Side-chain replacements in a minibinder against a TetR family regulator

The target was a TetR family transcriptional regulator from Alphaproteobacteria.

Target sequence: MKTQSMAVPKISTRERILDAAVLRFSRYSYEETGLRDIAADVGVDVAYVHRCFGSKAELFAEAVAVTIRAEELLSGEPARLAHTLAKQLFTSDGSQPEDGPGKLDIIIHSLTSPAATSILREFIMNDFIKPLSAKLDQPTVQKAAFVTALVTGLGIMRNVLQMDPLLDDEGGELESYLTTLLKTIMASA

Starting binder sequence: MKKKMTKEERKEEARKNFEKYFKELMKEYEKLKENGASERSLQIFAALMAAFYFAAQIMIASIN

In silico complex, binder last:
Amino acid sequence: MKTQSMAVPKISTRERILDAAVLRFSRYSYEETGLRDIAADVGVDVAYVHRCFGSKAELFAEAVAVTIRAEELLSGEPARLAHTLAKQLFTSDGSQPEDGPGKLDIIIHSLTSPAATSILREFIMNDFIKPLSAKLDQPTVQKAAFVTALVTGLGIMRNVLQMDPLLDDEGGELESYLTTLLKTIMASA
Amino acid sequence: MKKKMTKEERKEEARKNFEKYFKELMKEYEKLKENGASERSLQIFAALMAAFYFAAQIMIASIN
């Protein structure tokens, strides 16, 4: 009688497949992950996965997009961009069990895959670097690429490798100096 | 009007821009030091500058 005491939002089978893909690609390389593995995780026929996403490459591209959420990383007013980027790096991401897979795990597991790195390169350029450049007072793709290299490298060191000197941000000092450094770079002519 | 740049010209432009950005960071480091920043604070800022230097060198080397 009481199987419907609370309405739970239903996610589509497509969304369940995408969620499973995110988990797999965040734990295993592009080559190690098969569409049949993802289909089995969800309990669907692999033909259905092909119908929803087309190919492994296309599924990977969508998994990257929903994992990184570049628009969130670049959210807010352009005048606050340095603060936003520094804050995102020091949010409880990847260092807390309840946060799930870290945003950078999906990148790291596939760095040796030519197919995956081609997809990652296009995503990073089109969804992060170019939009970041457009938010600068003088749009500069190269400056945005330098900033991207810095925040990505620091993110790997802190949130993936969990380097002790980067984890202990007593009083927010590391975040504050990173903000100052980013502001200085962005304000350069 | 714009002339297409070669790979080497793009790398050289990137190097010049990097040097300009890094010079501004060096000025900020000296400002922190003059304002009495602790040794730990100066080490943190210097480490961030070093991270920027290495990330930029890798990025420049990968320019096609």
């Amino acid at each position: 009688m009481k199987t419907q005491s609370m309405a739970v939002p239903k996610i589509s089978t497509r969304e369940r497949i995408l969620d499973a893909a995110v988990l797999r690609f965040s734990r295993y390389s592009y080559e190690e992950t098969g569409l049949r593995d993802i289909a089995a995780d969800v309990g669907v026929d692999v033909a259905y996965v092909h119908r929803c996403f087309g190919s492994k490459a296309e599924l990977f591209a969508e998994a990257v997009a929903v994992t990184i959420r570049a628009e969130e990383l670049l959210s807010g007013e352009p005048a606050r961009l340095a603060h936003t980027l520094a804050k995102q790096l020091f949010t409880s991401d990847g260092s807390q069990p309840e946060d799930g897979p870290g945003k950078l795990d999906i990148i790291i597991h596939s760095l040796t895959s030519p197919a995956a790195t081609s997809i990652l390169r296009e995503f990073i350029m089109n969804d992060f670097i170019k939009p970041l450049s457009a938010k600068l007072d003088q749009p500069t793709v190269q400056k945005a690429a330098f900033v991207t290299a810095l925040v990505t490298g620091l993110g790997i060191m802190r949130n993936v490798l969990q380097m002790d000197p980067l984890l202990d941000d007593e009083g927010g000092e590391l975040e504050s100096y990173l903000t100052t450094l980013l502001k200085t770079i962005m304000a350069s002519a | 009007m714009k002339k297409k740049m070669t790979k080497e010209e793009r790398k050289e432009e990137a190097r010049k821009n990097f040097e300009k950005y890094f010079k501004e960071l060096m000025k900020e480091y000296e400002k922190l030091k003059e304002n009495g920043a602790s040794e730990r604070s100066l080490q943190i800022f210097a480490a961030l500058m070093a991270a920027f230097y290495f990330a930029a060198q890798i990025m420049i080397a990968s320019i096609n």

All structures and binding outcomes here were computed, and none was measured.

The first mutant, Y21E, was expected to bind less well than the starting design, the current lead. Y21, in the binder's first helix, had rested against target K143, F146, I185 and S188. The mutant could not be placed reliably, perhaps because this version of the binder depended on that broad aromatic contact.

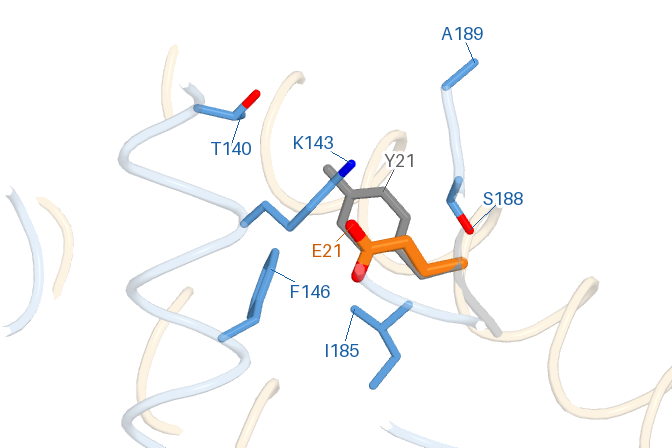
Binder Y21E overlaid on the earlier pose near target K143, F146 and I185, with the old side chain gray, the new one orange and target residues blue. Here and below, any dashes link polar atoms that lie close in one sampled model; a bond that most other predictions lack is treated as absent in the text.

With R10F, predicted affinity was roughly maintained, and the lead was kept. R10, in the first helix, had only grazed target Q142 and probably contributed little, although the mutant's placement was uncertain.

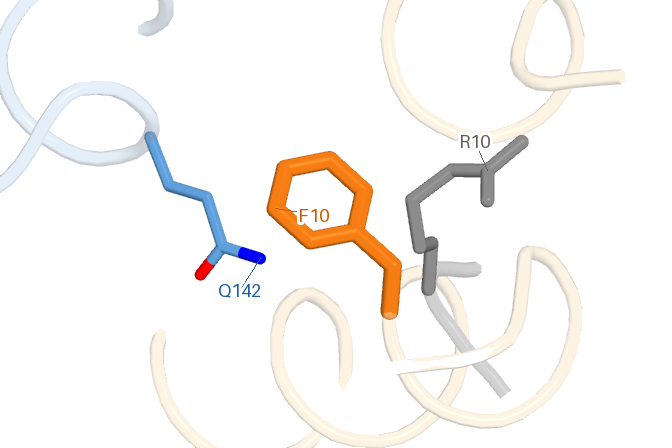
Binder R10F beside target Q142.

F45I was judged worse in modelled binding. F45, in the second helix, had lain against target Y177 and L181. No dependable pose emerged, but the shorter, branched isoleucine may have covered them less well than a ring.

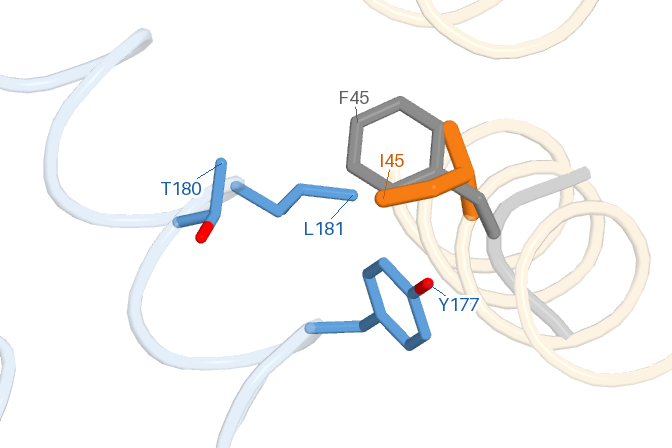
Binder F45I overlaid on the earlier pose near target Y177, T180 and L181.

Together, E13D, A55Y and A56I were expected to decrease binding. E13 had brushed target Q142, while the second-helix alanines A55 and A56 met target A149 and F146, respectively. Larger side chains may have crowded this close approach, but the pose was unresolved and no replacement was isolated.

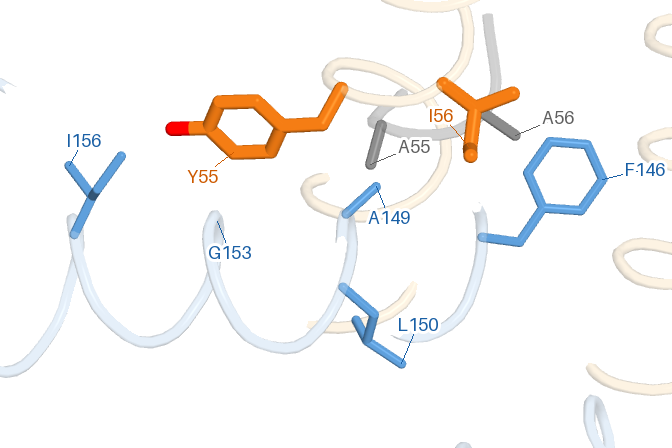
Binder A55Y and A56I near target F146, A149 and G153.

Predicted affinity fell for the E24T, R40H and F52W mutant. E24 had skimmed target T184 and S188, R40 had formed a salt bridge with target E173, and F52 had nestled against target F146, L150 and I185. Tryptophan might have been too bulky there, though the mutant's uncertain placement left the cause open.

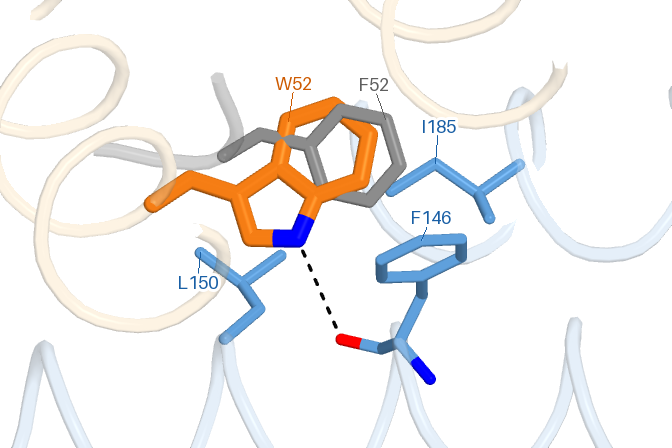
Binder F52W near target F146, L150 and I185.

Y21E combined with A56S was judged a weaker binder in the model and yielded no trustworthy pose. Serine added polarity beside target F146, but removing the binder's tyrosine had already been enough to lower the prediction in this background.

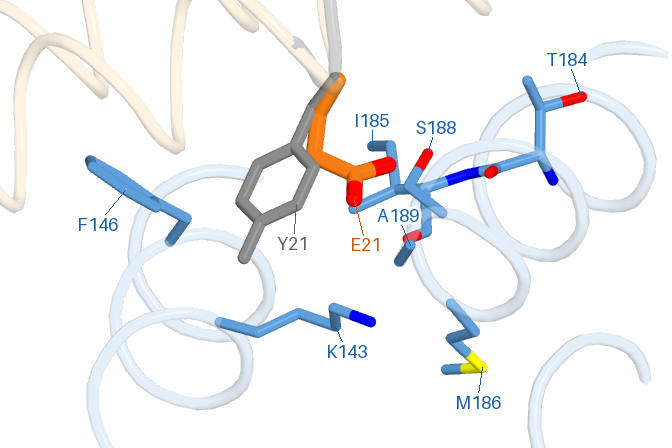
Binder Y21E overlaid on the earlier pose near target F146, I185 and S188.

With A14D and S41L, binding was expected to decline. A14 had touched target Q142, and S41, in the second helix, had hydrogen-bonded to target E173 and Y177. Leucine cannot make those side-chain bonds, and aspartate added charge at a close contact. Either could have mattered, and the pose remained uncertain.

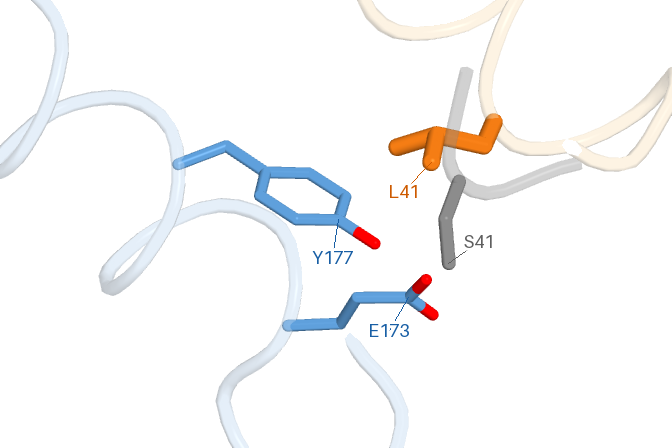
Binder S41L near target E173 and Y177.

Predicted affinity rose greatly with L25M, R40K and S62L, and this mutant became the current lead. M25, in the first helix, kept leucine's contacts with target L181, T184 and I185. K40 lacked arginine's salt bridge, and position 62 had no persistent partner before or after. Elsewhere, binder A14 reached target F146, A47 reached target L166, and E24 hydrogen-bonded to target S188, while S41 lost its bond to Y177. These shifts did not readily explain so large a gain, and no single replacement could be credited.

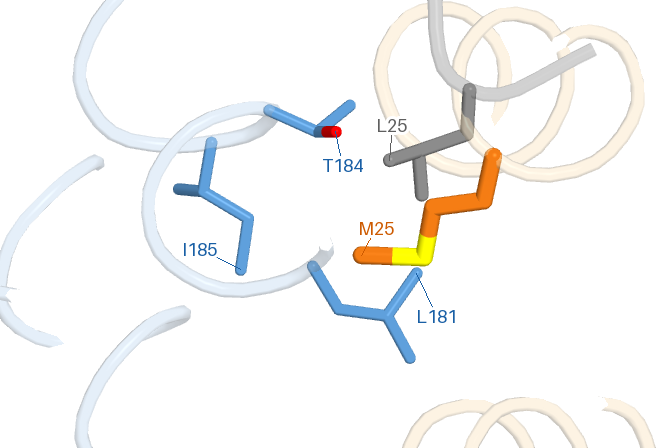
Binder L25M near target L181, T184 and I185.

A55G was judged better in predicted binding and was carried forward. Alanine had pressed against target A149, whereas glycine only brushed A149 and G153. Binder A50, A51 and M59 gained contacts with target M157, L154 and T148, respectively, although some contacts with F146 and T184 disappeared. Glycine usually destabilizes a helix, but here removing a methyl group may have let the second helix settle closer to the target.

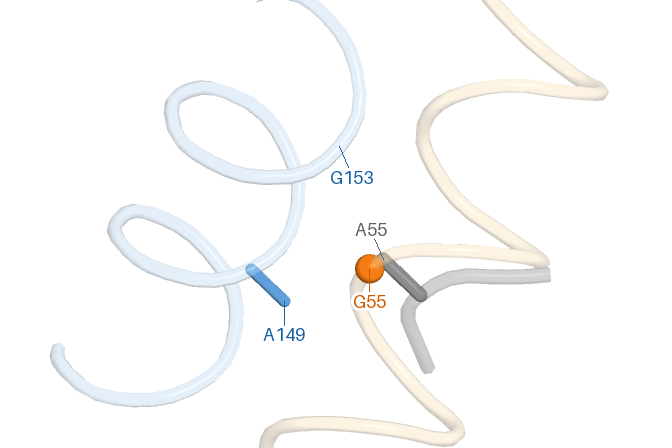
Binder A55G opposite target A149 and G153.

With I44S and I63Q, binding was expected to stay level, so neither was kept. I44, in the second helix, had contacted target L174 and Y177, whereas serine hydrogen-bonded to the backbone of target P165. In the binder's tail, glutamine gave up isoleucine's contact with target M125. The new bond may have offset the lost nonpolar contacts.

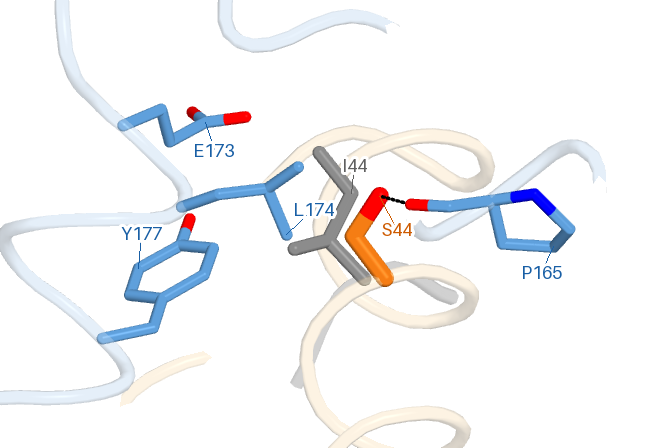
Binder I44S near target P165, L174 and Y177.

Predicted affinity was maintained with A56S alone, and the lead stood. Serine touched target F146 just as alanine had, amid gains and losses elsewhere, suggesting that a small polar side chain was tolerable there.

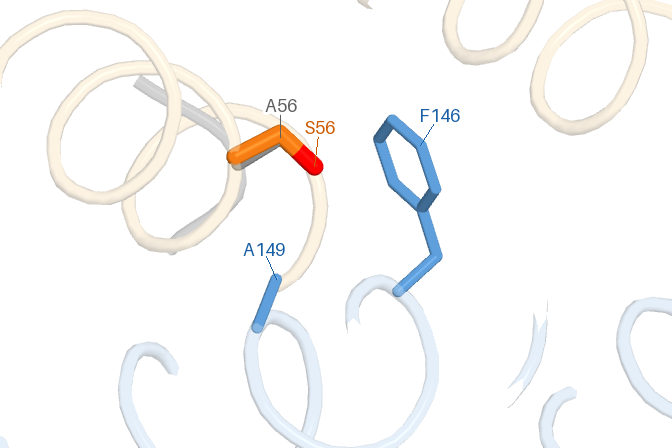
Binder A56S near target F146 and A149.

A51I was judged far worse in modelled binding. A51, in the second helix, had fitted against target G153 and L154. A target glycine lets a neighbouring helix approach closely, so branched isoleucine probably had no room, though no reliable pose was available to confirm a clash.

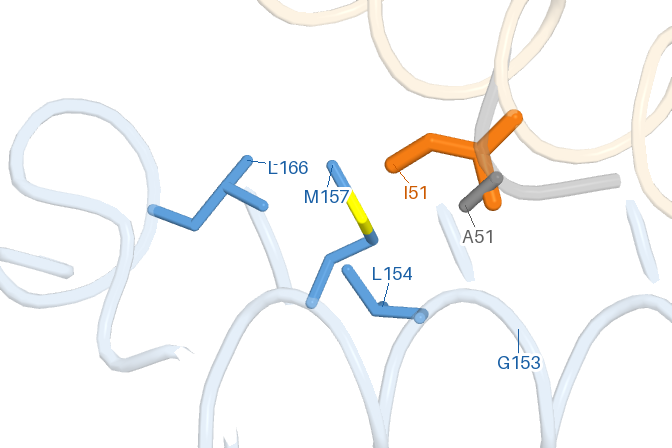
Binder A51I near target G153, L154 and M157.

Y21E paired with E28L was expected to increase binding, and this mutant became the current lead. E21 retained tyrosine's contact with target F146 but not those with I185 and S188. L28, also in the first helix, traded glutamate's contact with target T180 for light ones with L181 and T184. Binder N17 gained target F146, F18 gained A149 and K40 gained E173, while hydrogen bonds to target S188 and A189 vanished. Since Y21E had been unfavourable in the starting design, its effect apparently depended on L28 or on the intervening replacements.

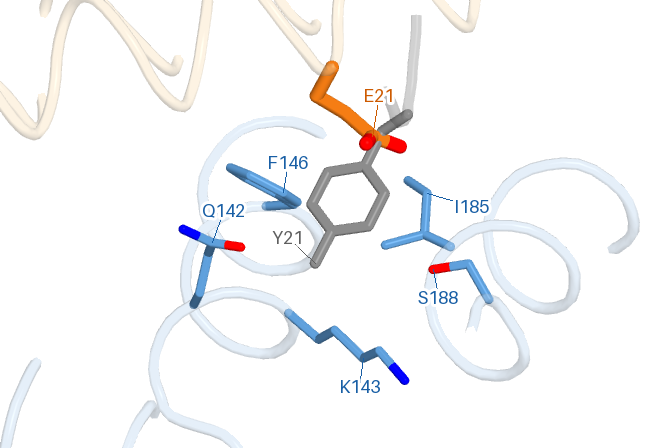
Binder Y21E near target F146, I185 and S188.

Predicted affinity decreased with E21I, F54L and N64P. Position 21 still touched target F146, and the terminal residue still touched target R121. In the second helix, L54 kept phenylalanine's contacts with target I156 and M157 but lost G153, perhaps because a flat ring covered that glycine better. Binder K40 also lost a salt bridge to target E173, so the cause was ambiguous.

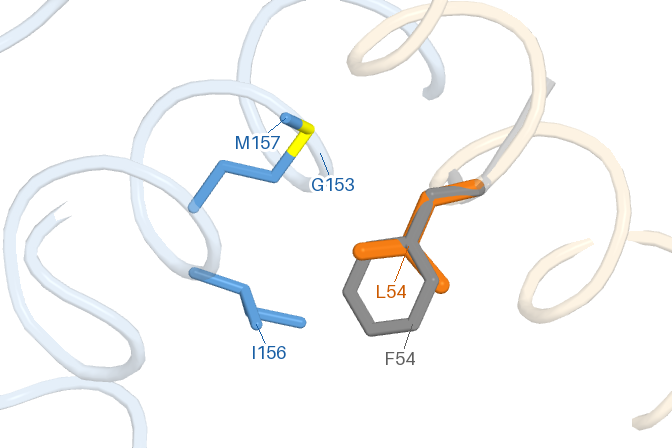
Binder F54L near target G153, I156 and M157.

The F18Y and L28R mutant was judged far weaker in predicted binding. F18, in the first helix, had lain across target A145, F146 and A149. Tyrosine lost A145, as did binder M59, while R28 touched target T184 but no longer L181. A hydroxyl or a charge beside these nonpolar surfaces may have been costly, but the two effects were not separated.

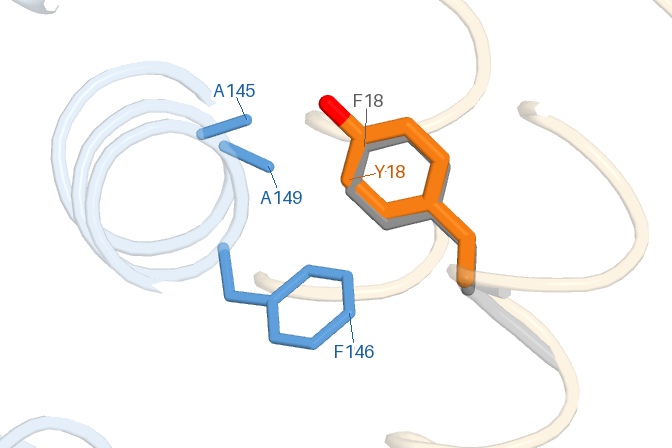
Binder F18Y near target A145, F146 and A149.

With E21M, M25F and A56S, binding was expected to drop. M21 added target I185 to its F146 contact, F25 added target T184 to L181 and I185, and S56 grazed target A149 as alanine had. Binder K40 lost its salt bridge, and S41 switched its hydrogen bond from target Y177 to E173. Extra nonpolar contact thus did not guarantee a better prediction.

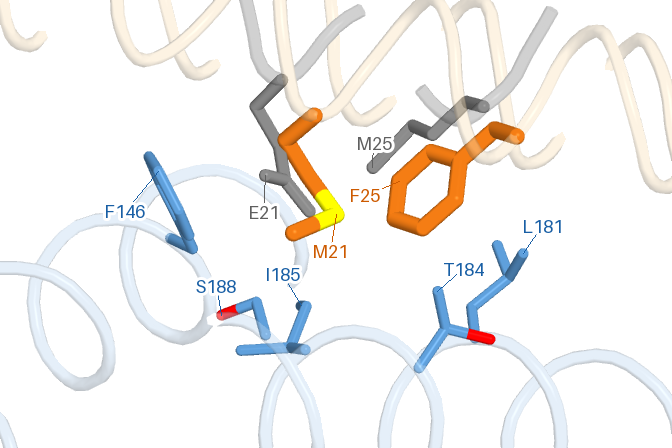
Binder M25F and E21M near target F146, L181, T184 and I185.

Predicted affinity held steady with K3E and F52Y, and neither was adopted. Position 3, near the binder's amino terminus, made no lasting target contact. Y52 kept phenylalanine's contacts with target F146, A149 and L150, suggesting room for a hydroxyl. The K40 salt bridge disappeared here too, so it was probably not essential.

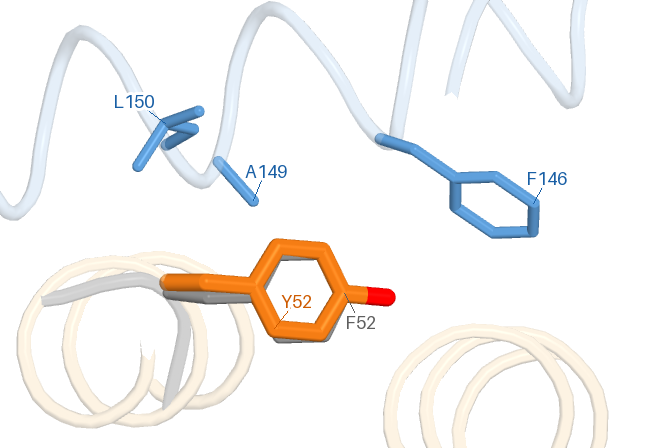
Binder F52Y near target F146, A149 and L150.

Together, L32I, S41Y and M59A were judged far worse in modelled binding. L32 had brushed target Y177, S41 had hydrogen-bonded to it, and M59, in the second helix, had spanned target A145, T148 and A149. Tyrosine may have crowded Y177 and alanine may have left a gap, but without a credible pose both remained conjecture.

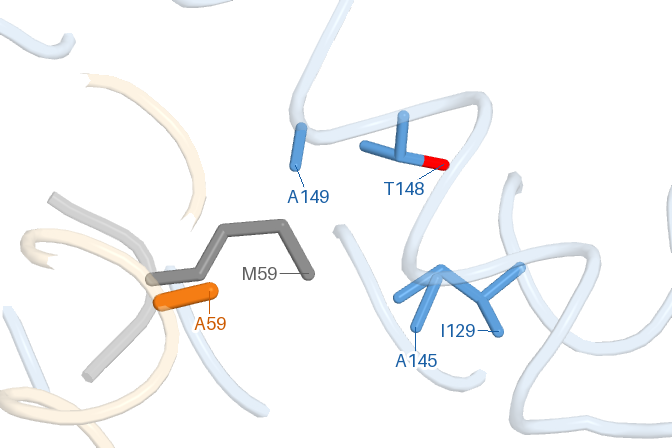
Binder M59A near target A145, T148 and A149.

The best design overall carried Y21E, L25M, E28L, R40K, A55G and S62L. It was predicted to bind far better than the start, with a confidently modelled interface.

Final binder sequence: MKKKMTKEERKEEARKNFEKEFKEMMKLYEKLKENGASEKSLQIFAALMAAFYFGAQIMIALIN

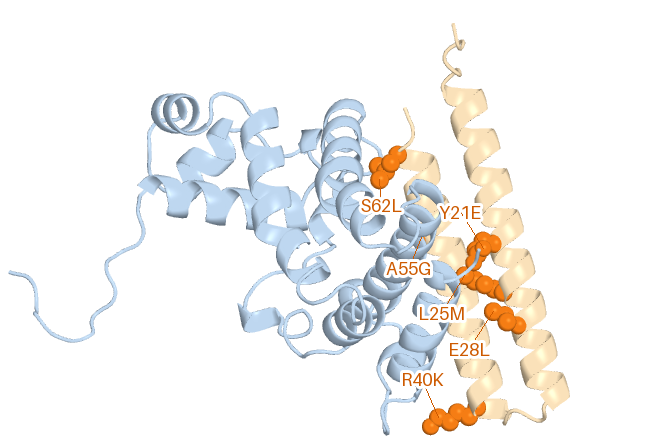
The final complex, with the target pale blue, the binder pale orange and side chains differing from the start as orange spheres.

The predictions favoured a largely nonpolar face against the target's helices. Binder F18, F52 and M59 covered the target patch spanning A145 to L150, and F54 covered G153, I156 and M157. Binder M25, I44, F45 and L48 met the patch formed by target L174, Y177, L178, L181 and I185. These positions appeared to suit sizeable hydrophobic side chains, with a ring preferred at 45, tyrosine tolerated at 52 and serine tolerated at 44. At the margins, binder N17 and S41 hydrogen-bonded to target Q142 and Y177, K40 paired with target E173, and I58 and L62 reached target L111 and T117.

The clearest preference was for small residues opposite target A149, G153 and L154: alanine at binder position 51 and glycine at 55, with alanine or serine nearby at 56. The predictions argued against bulk there and, less certainly because the replacements came in groups, against large residues at 41, tryptophan at 52, a shortened side chain at 59, or tyrosine at 18 with arginine at 28. Glutamate at 21 was favoured only alongside L28 in the later background.